Side-chain swaps in a minibinder against a BrnT family toxin

Target, a BrnT family toxin from Acidobacteriaceae: MLVSSIAGVLNSAAANIYNVYTLRGQMNAVFLYHGQQFTWDLEKAATNLAKHGVAFEHACEVFFDPFVRIEDGGTDEEQREAAIGLTEDWNVLYVIHLMREGETIRIVSARIATAQERRRYEDE

Starting minibinder, 68 residues: MAEESRADEEELEEMRRELEELMRISPSPSLDPIMIFVYKKLKRAFGNPELLRKAREMVEFLKEKVKQ

In silico complex, binder last:
Amino acid sequence: MLVSSIAGVLNSAAANIYNVYTLRGQMNAVFLYHGQQFTWDLEKAATNLAKHGVAFEHACEVFFDPFVRIEDGGTDEEQREAAIGLTEDWNVLYVIHLMREGETIRIVSARIATAQERRRYEDE
Amino acid sequence: MAEESRADEEELEEMRRELEELMRISPSPSLDPIMIFVYKKLKRAFGNPELLRKAREMVEFLKEKVKQ
């Protein structure tokens, strides 16, 4: 994208695309946010929102935090990582995710970071 | 207190202008989403000195990245 002004940059990044597909009996969202593709299980997103008050659309924001901290996801599950980072409205989230083929990020869970996790983020 | 609020507003406006310039001159479209992320955060930092400081850190980081 050859963008020469703030207005052009904001317009080119303003569009978000949301699609739904079924794979192996699971309904999945595909969410394109600022040129980065995210996916998640729709049932997991609904339960995560009910339990933690965090929408996965909101969780995507942390991946654009220039100071995001990426850690091991804390389990033996292959590829699982944790992102500790800021949303656009200055909340610190803890986001479990998987890196998929084609640089797609699959969000598994998201919640407000604990005080200890926030301290790890701030100590970088 | 009115002076602090005005100074905060002036710092926010300065950071906004700096980000707008960076977005204009940046050679890398991969930085655009990060600049927009920081730009949106400026609107929510008003009245909070700690958030203003963190926002300034992000702007300075982006200045350095554009130089690279």
């Amino acid at each position: 994208m050859l963008v020469s002004s703030i207005a052009g940059v904001l317009n080119s990044a303003a569009a978000n695309i949301y699609n739904v597909y079924t794979l192996r009996g699971q309904m999945n969202a595909v969410f394109l946010y600022h040129g980065q593709q995210f996916t998640w299980d729709l049932e997991k997103a609904a339960t995560n929102l009910a339990k933690h008050g965090v929408a996965f659309e909101h969780a995507c924001e942390v991946f654009f935090d220039p100071f995001v901290r990426i850690e091991d996801g804390g389990t033996d599950e292959e590829q699982r990582e944790a992102a500790i980072g800021l949303t656009e409205d200055w909340n610190v989230l803890y986001v479990i995710h998987l890196m998929r083929e084609g640089e797609t990020i699959r969000i598994v869970s998201a919640r407000i970071a604990t005080a200890q996790e926030r301290r790890r983020y701030e100590d970088e | 207190m009115a002076e602090e609020s005005r100074a905060d507003e002036e710092e926010l406006e300065e950071m906004r202008r700096e980000l707008e310039e960076l977005m204009r001159i940046s050679p890398s479209p991969s930085l655009d989403p990060i600049m927009i992320f920081v730009y949106k955060k400026l609107k929510r930092a008003f009245g909070n000195p700690e958030l203003l400081r963190k926002a300034r850190e992000m702007v300075e980081f982006l200045k350095e990245k554009v130089k690279q």

The site combined a nonpolar surface (target F64, P66, F67, L86 and W90) with several acidic residues (target E61, D65, E88 and D89). Binder helices 2 and 3 lay across it, while helix 1 met target I6 and V9. All structures, and every gain, loss or lack of change described here, were computed rather than measured.

1. M58→I, in helix 3 of the starting design, was predicted to bind much more weakly. Methionine had rested on target P66 and F67, whereas the variant could not be placed reliably. A β-branched side chain may fit this loop less well than a long, flexible one. The starting design remained the parent.

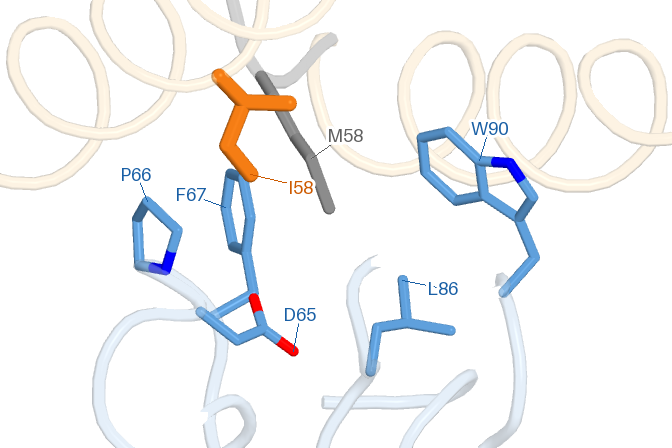
M58→I beside target P66, F67 and W90, with the old side chain in gray, the new one in orange and target residues in blue. Here and below, any dashes link polar atoms that lie close in one sampled model; the description keeps to bonds found in a majority of the models.

2. With A45→F, in the loop after helix 2, predicted affinity fell sharply. Alanine had touched target W90, and no dependable model of the new complex emerged. There was probably too little room for a phenyl ring, and the swap was dropped.

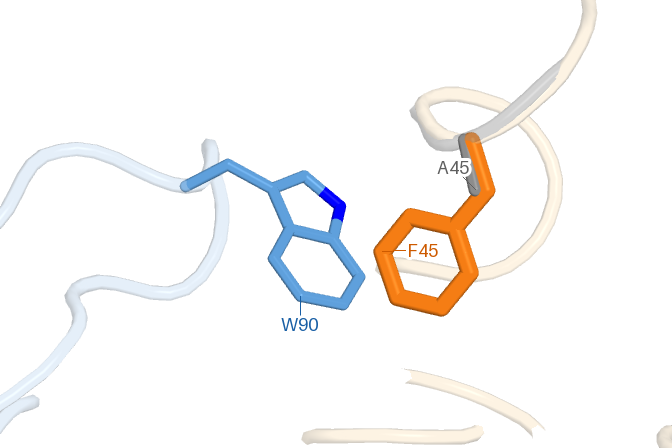
A45→F near target W90, with the variant overlaid on the parent's pose.

3. I34→L, in helix 2, was predicted to destabilize the complex and was not kept. Leucine retained the contact with target P66 and added F64, but binder A45 lost target W90 and binder M58 lost target P66. The local gain may have come at the cost of shifting the binder elsewhere.

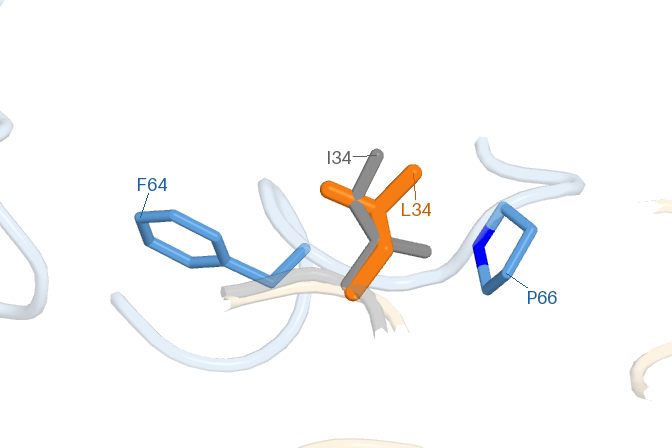
I34→L with target F64 and P66.

4. D32→V + I36→K + M58→G was predicted to be severely damaging, leaving the parent unchanged. Binder D32 had made no consistent contact, I36 had met target V9, L10 and H34, and M58 had covered target P66 and F67. The variant had no convincing bound arrangement. Charge at a largely nonpolar contact or glycine within a helix could each be costly, but their effects were not separated.

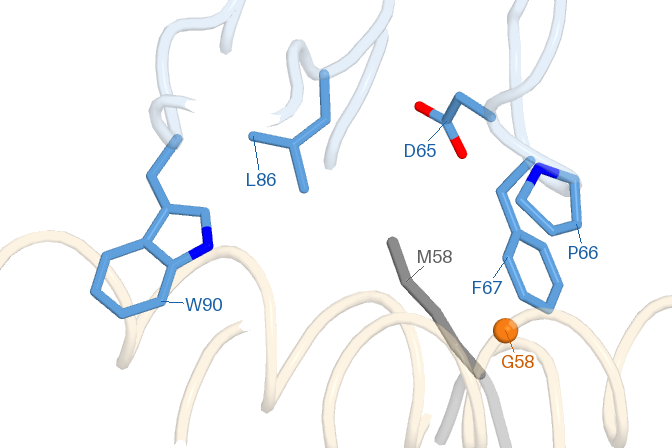
M58→G beside target P66, F67, L86 and W90.

5. K41→A, in helix 2, was predicted to bind more tightly and became the parent. Lysine had lain against target L86, E88 and W90 and hydrogen-bonded to the T87 backbone. Alanine gave up L86 and T87 but kept the others, including a hydrogen bond from its own backbone to W90. Binder M58 now reached that tryptophan too. Trimming the lysine may have let the helices settle around W90 without partly burying a charge.

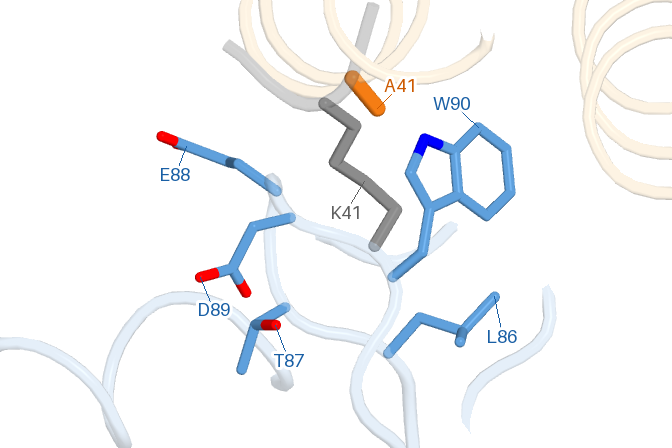
K41→A alongside target residues L86 to W90.

6. Predicted affinity fell steeply with R44→L, in helix 2, and the swap was discarded. Both side chains touched target D89, so the contacts alone did not explain the drop. A positive charge plausibly suits this acidic loop better than a hydrocarbon.

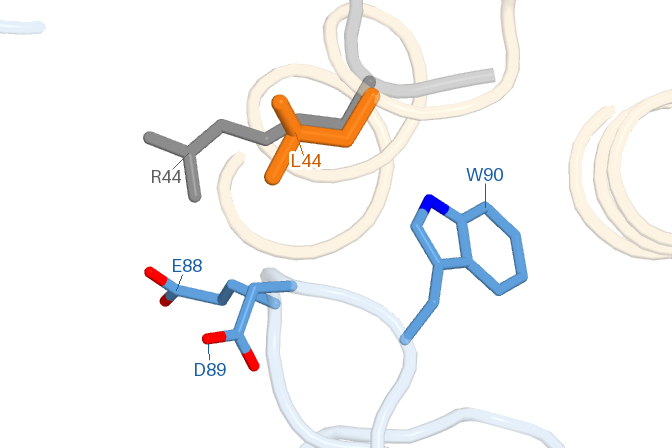
R44→L with target E88, D89 and W90.

7. P33→E, early in helix 2, was predicted to destabilize the complex greatly and was set aside. Proline had sat against target H34 and F64; with glutamate, the binder's placement was uncertain. A longer, charged side chain may be hard to accommodate against those rings.

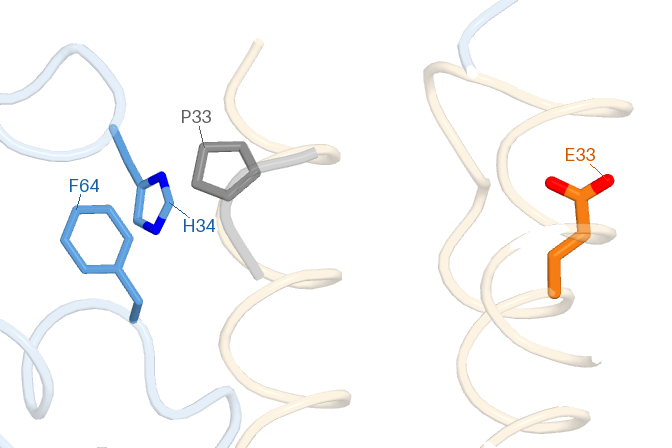
P33→E near target H34 and F64, superimposed on the parent's pose.

8. M58→I, now on the parent carrying A41, was again predicted to bind far more weakly. Here methionine had contacted target W90 as well as P66 and F67, and isoleucine once more gave no reliable complex. The same result on both backgrounds suggested that shape and reach mattered beyond hydrophobicity. M58 stayed.

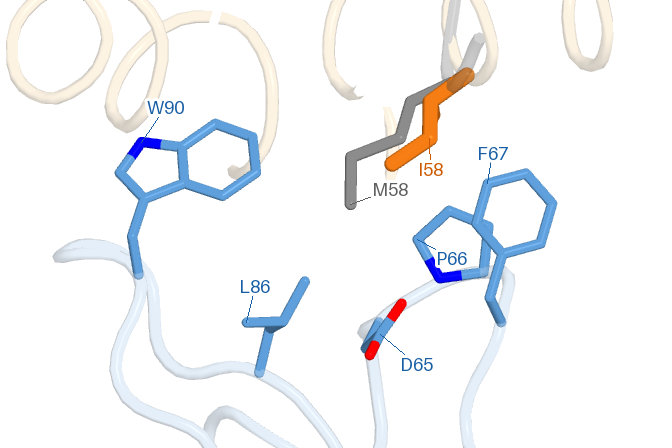
M58→I among target P66, F67 and W90, overlaid on the parent's pose.

9. L51→R, in helix 3, was predicted to be advantageous and was carried forward. Arginine lay against target W90, as leucine had. Relative to the parent, binder I36 gained target L10, binder Y39 gained target I6, and binder K54 gained target F67, while binder A41 lost target E88 and binder M58 lost target W90. Arginine can lie along an indole ring while keeping its charge solvated, which may have helped, though the benefit could also have come from the wider rearrangement.

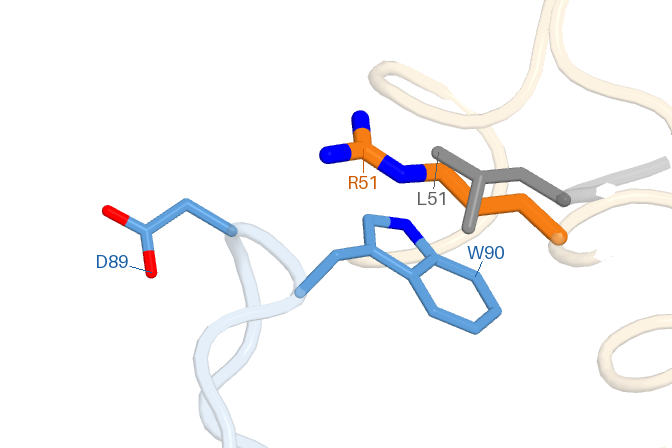
L51→R with target D89 and W90.

10. For E20→P + R44→Q + R51→V, predicted affinity fell a long way, and the parent stood. The original residues had been positioned at target I6, D89 and W90, respectively, and the variant found no well-defined placement. Proline could have disrupted helix 1, and removing both arginines could have weakened attraction to the acidic site. No single swap could be blamed.

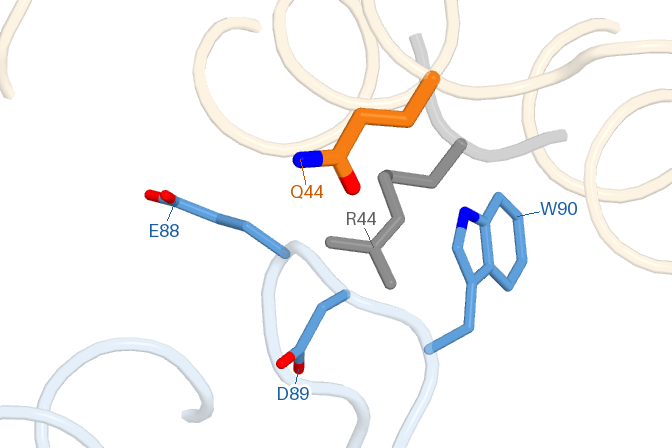
R44→Q near target E88, D89 and W90, laid onto the parent's pose.

11. P33→A + K54→H + F61→H was predicted to stabilize the complex and became the parent. Binder A33 preserved proline's contacts with target H34 and F64. In helix 3, H54 kept lysine's contacts with target F67, L86, W90 and Y121 and added a hydrogen bond to Y121. Binder H61 held target F67 but let go of P66. Elsewhere, binder I34 gained target F64 and binder M58 regained target W90. A compact, hydrogen-bonding ring among aromatic residues is an appealing explanation, but K54→H was never tested alone.

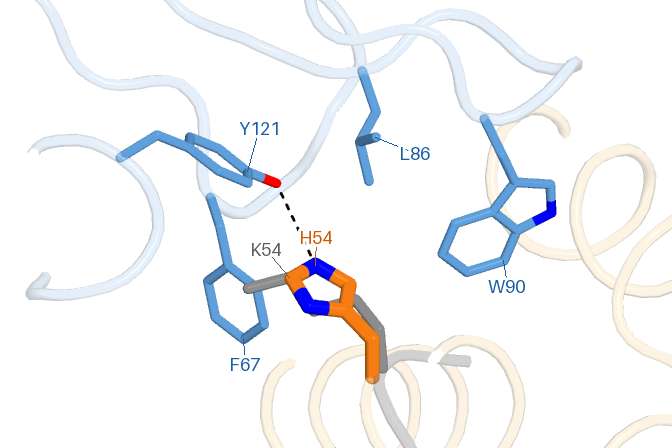
K54→H among target F67, L86, W90 and Y121.

12. F37→S + R51→M + H61→M was predicted to be highly damaging and was rejected. Binder F37, in helix 2, had spanned target E61, F64, D65, P66, L86, T87 and E88, while binder R51 and H61 had met target W90 and F67, respectively. The variant could not be positioned with confidence. Losing the central phenyl ring seemed the likeliest cause, although the other swaps may have contributed.

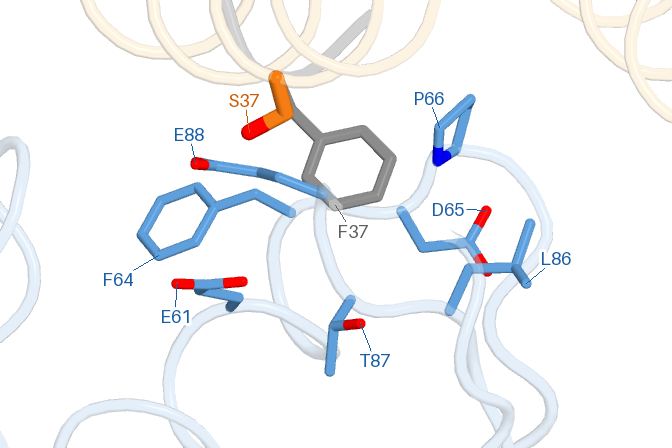
F37→S near target F64, P66, L86 and E88, overlaid on the parent's pose.

13. The variant E20→Q + H54→Y + H61→T was predicted to bind more weakly and was not retained. Binder E20 had no persistent contact in this parent, and Q20 only grazed target I6. Binder T61 still met target F67. Binder Y54 kept only target W90, losing F67, L86 and Y121 along with the hydrogen bond. Tyrosine may have been too large for histidine's niche, though its effect was not isolated.

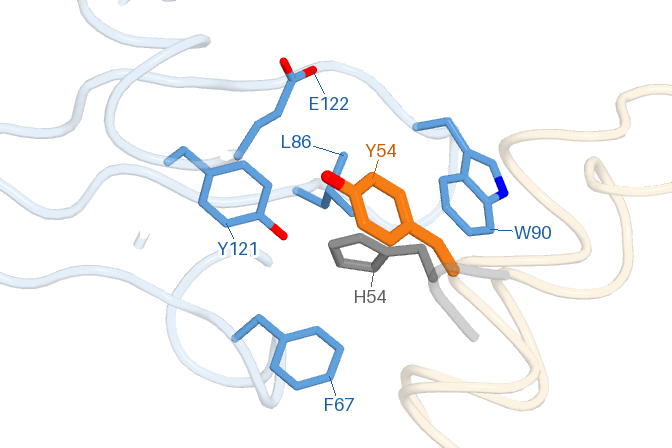
H54→Y with target F67, L86, W90 and Y121.

14. With F37→P, predicted affinity fell drastically, and the parent was kept. The broad contact with both the F64 and L86 segments of the target gave way to an uncertain binding mode. Proline removes the aromatic ring and a helical backbone hydrogen bond, so both packing and helix geometry may have suffered.

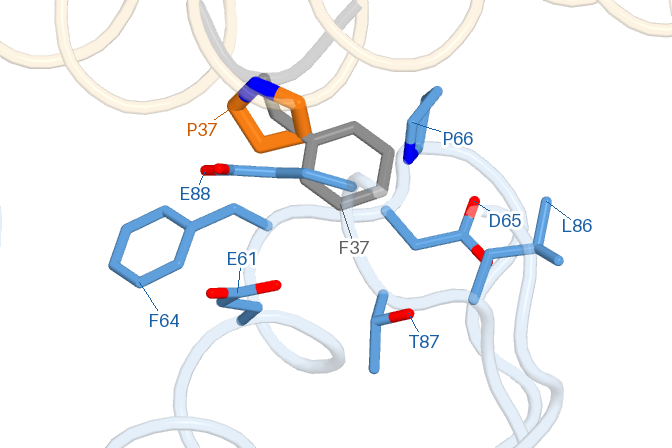
F37→P near target F64, P66 and L86, superimposed on the parent's pose.

15. F37→K was predicted to destabilize the complex strongly and was dropped. No trustworthy bound structure resulted, even though target E61, D65 and E88 had bordered the phenylalanine. Nearby opposite charges apparently could not replace a ring's packing against target F64, P66 and L86.

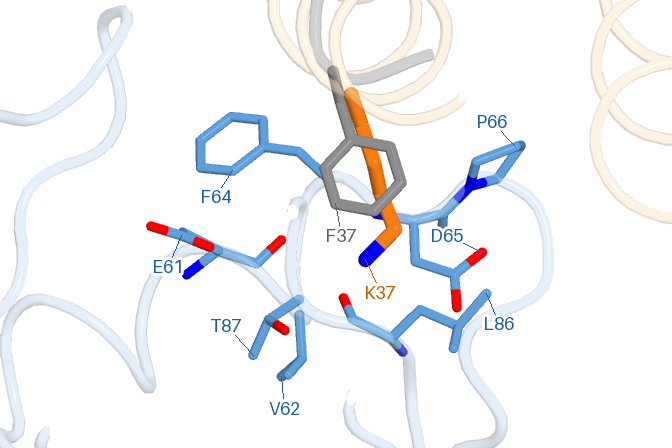
F37→K near target E61, F64, D65 and P66, laid onto the parent's pose.

16. A33→R + F37→L + A41→S, all in helix 2, was predicted to bind much more weakly and did not replace the parent. Binder A33 had touched target H34 and F64, binder F37 had filled the centre of the site, and binder A41 had met target W90. The new contacts could not be modelled reliably. Leucine may have underfilled the centre, or arginine crowded its neighbours, but the swaps could not be disentangled.

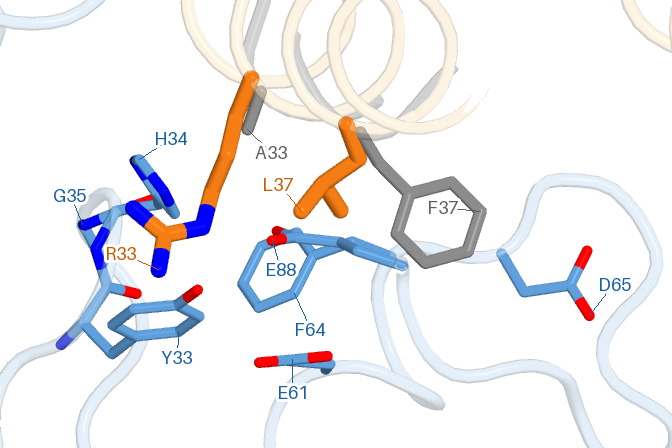
F37→L and A33→R near target H34, E61, F64 and E88, overlaid on the parent's pose.

The best design was variant 11, carrying P33→A + K41→A + L51→R + K54→H + F61→H. It was predicted to bind far more tightly than the start, with a confidently modelled interface that included a salt bridge from binder R44 to target D89.

Final sequence: MAEESRADEEELEEMRRELEELMRISPSPSLDAIMIFVYKALKRAFGNPERLRHAREMVEHLKEKVKQ

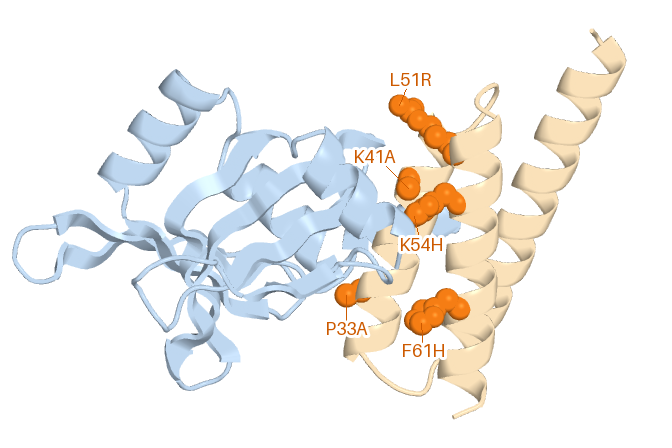
The final complex, with the target in pale blue, the binder in pale orange and side chains that differ from the start as orange spheres.

Against this target, the predictions favored a nonpolar core of binder F37, bridging target F64, P66 and L86, and flexible binder M58, lying over target P66, F67 and W90. Beside that core, they preferred isoleucine to leucine at binder position 34. Around target D89 and W90, they favored small residues at binder positions 41 and 45 and arginine at 44 and 51. Binder A33, H54 and H61 were favored as a set, with H54 hydrogen-bonding to target Y121.

On the binder, the predictions argued against replacing F37, even with a charge complementary to the site, and against isoleucine at 58, a bulky ring at 45, leucine at 44 and glutamate at 33. Lysine at 36 and tyrosine at 54 also appeared in disfavored variants, but only alongside other swaps.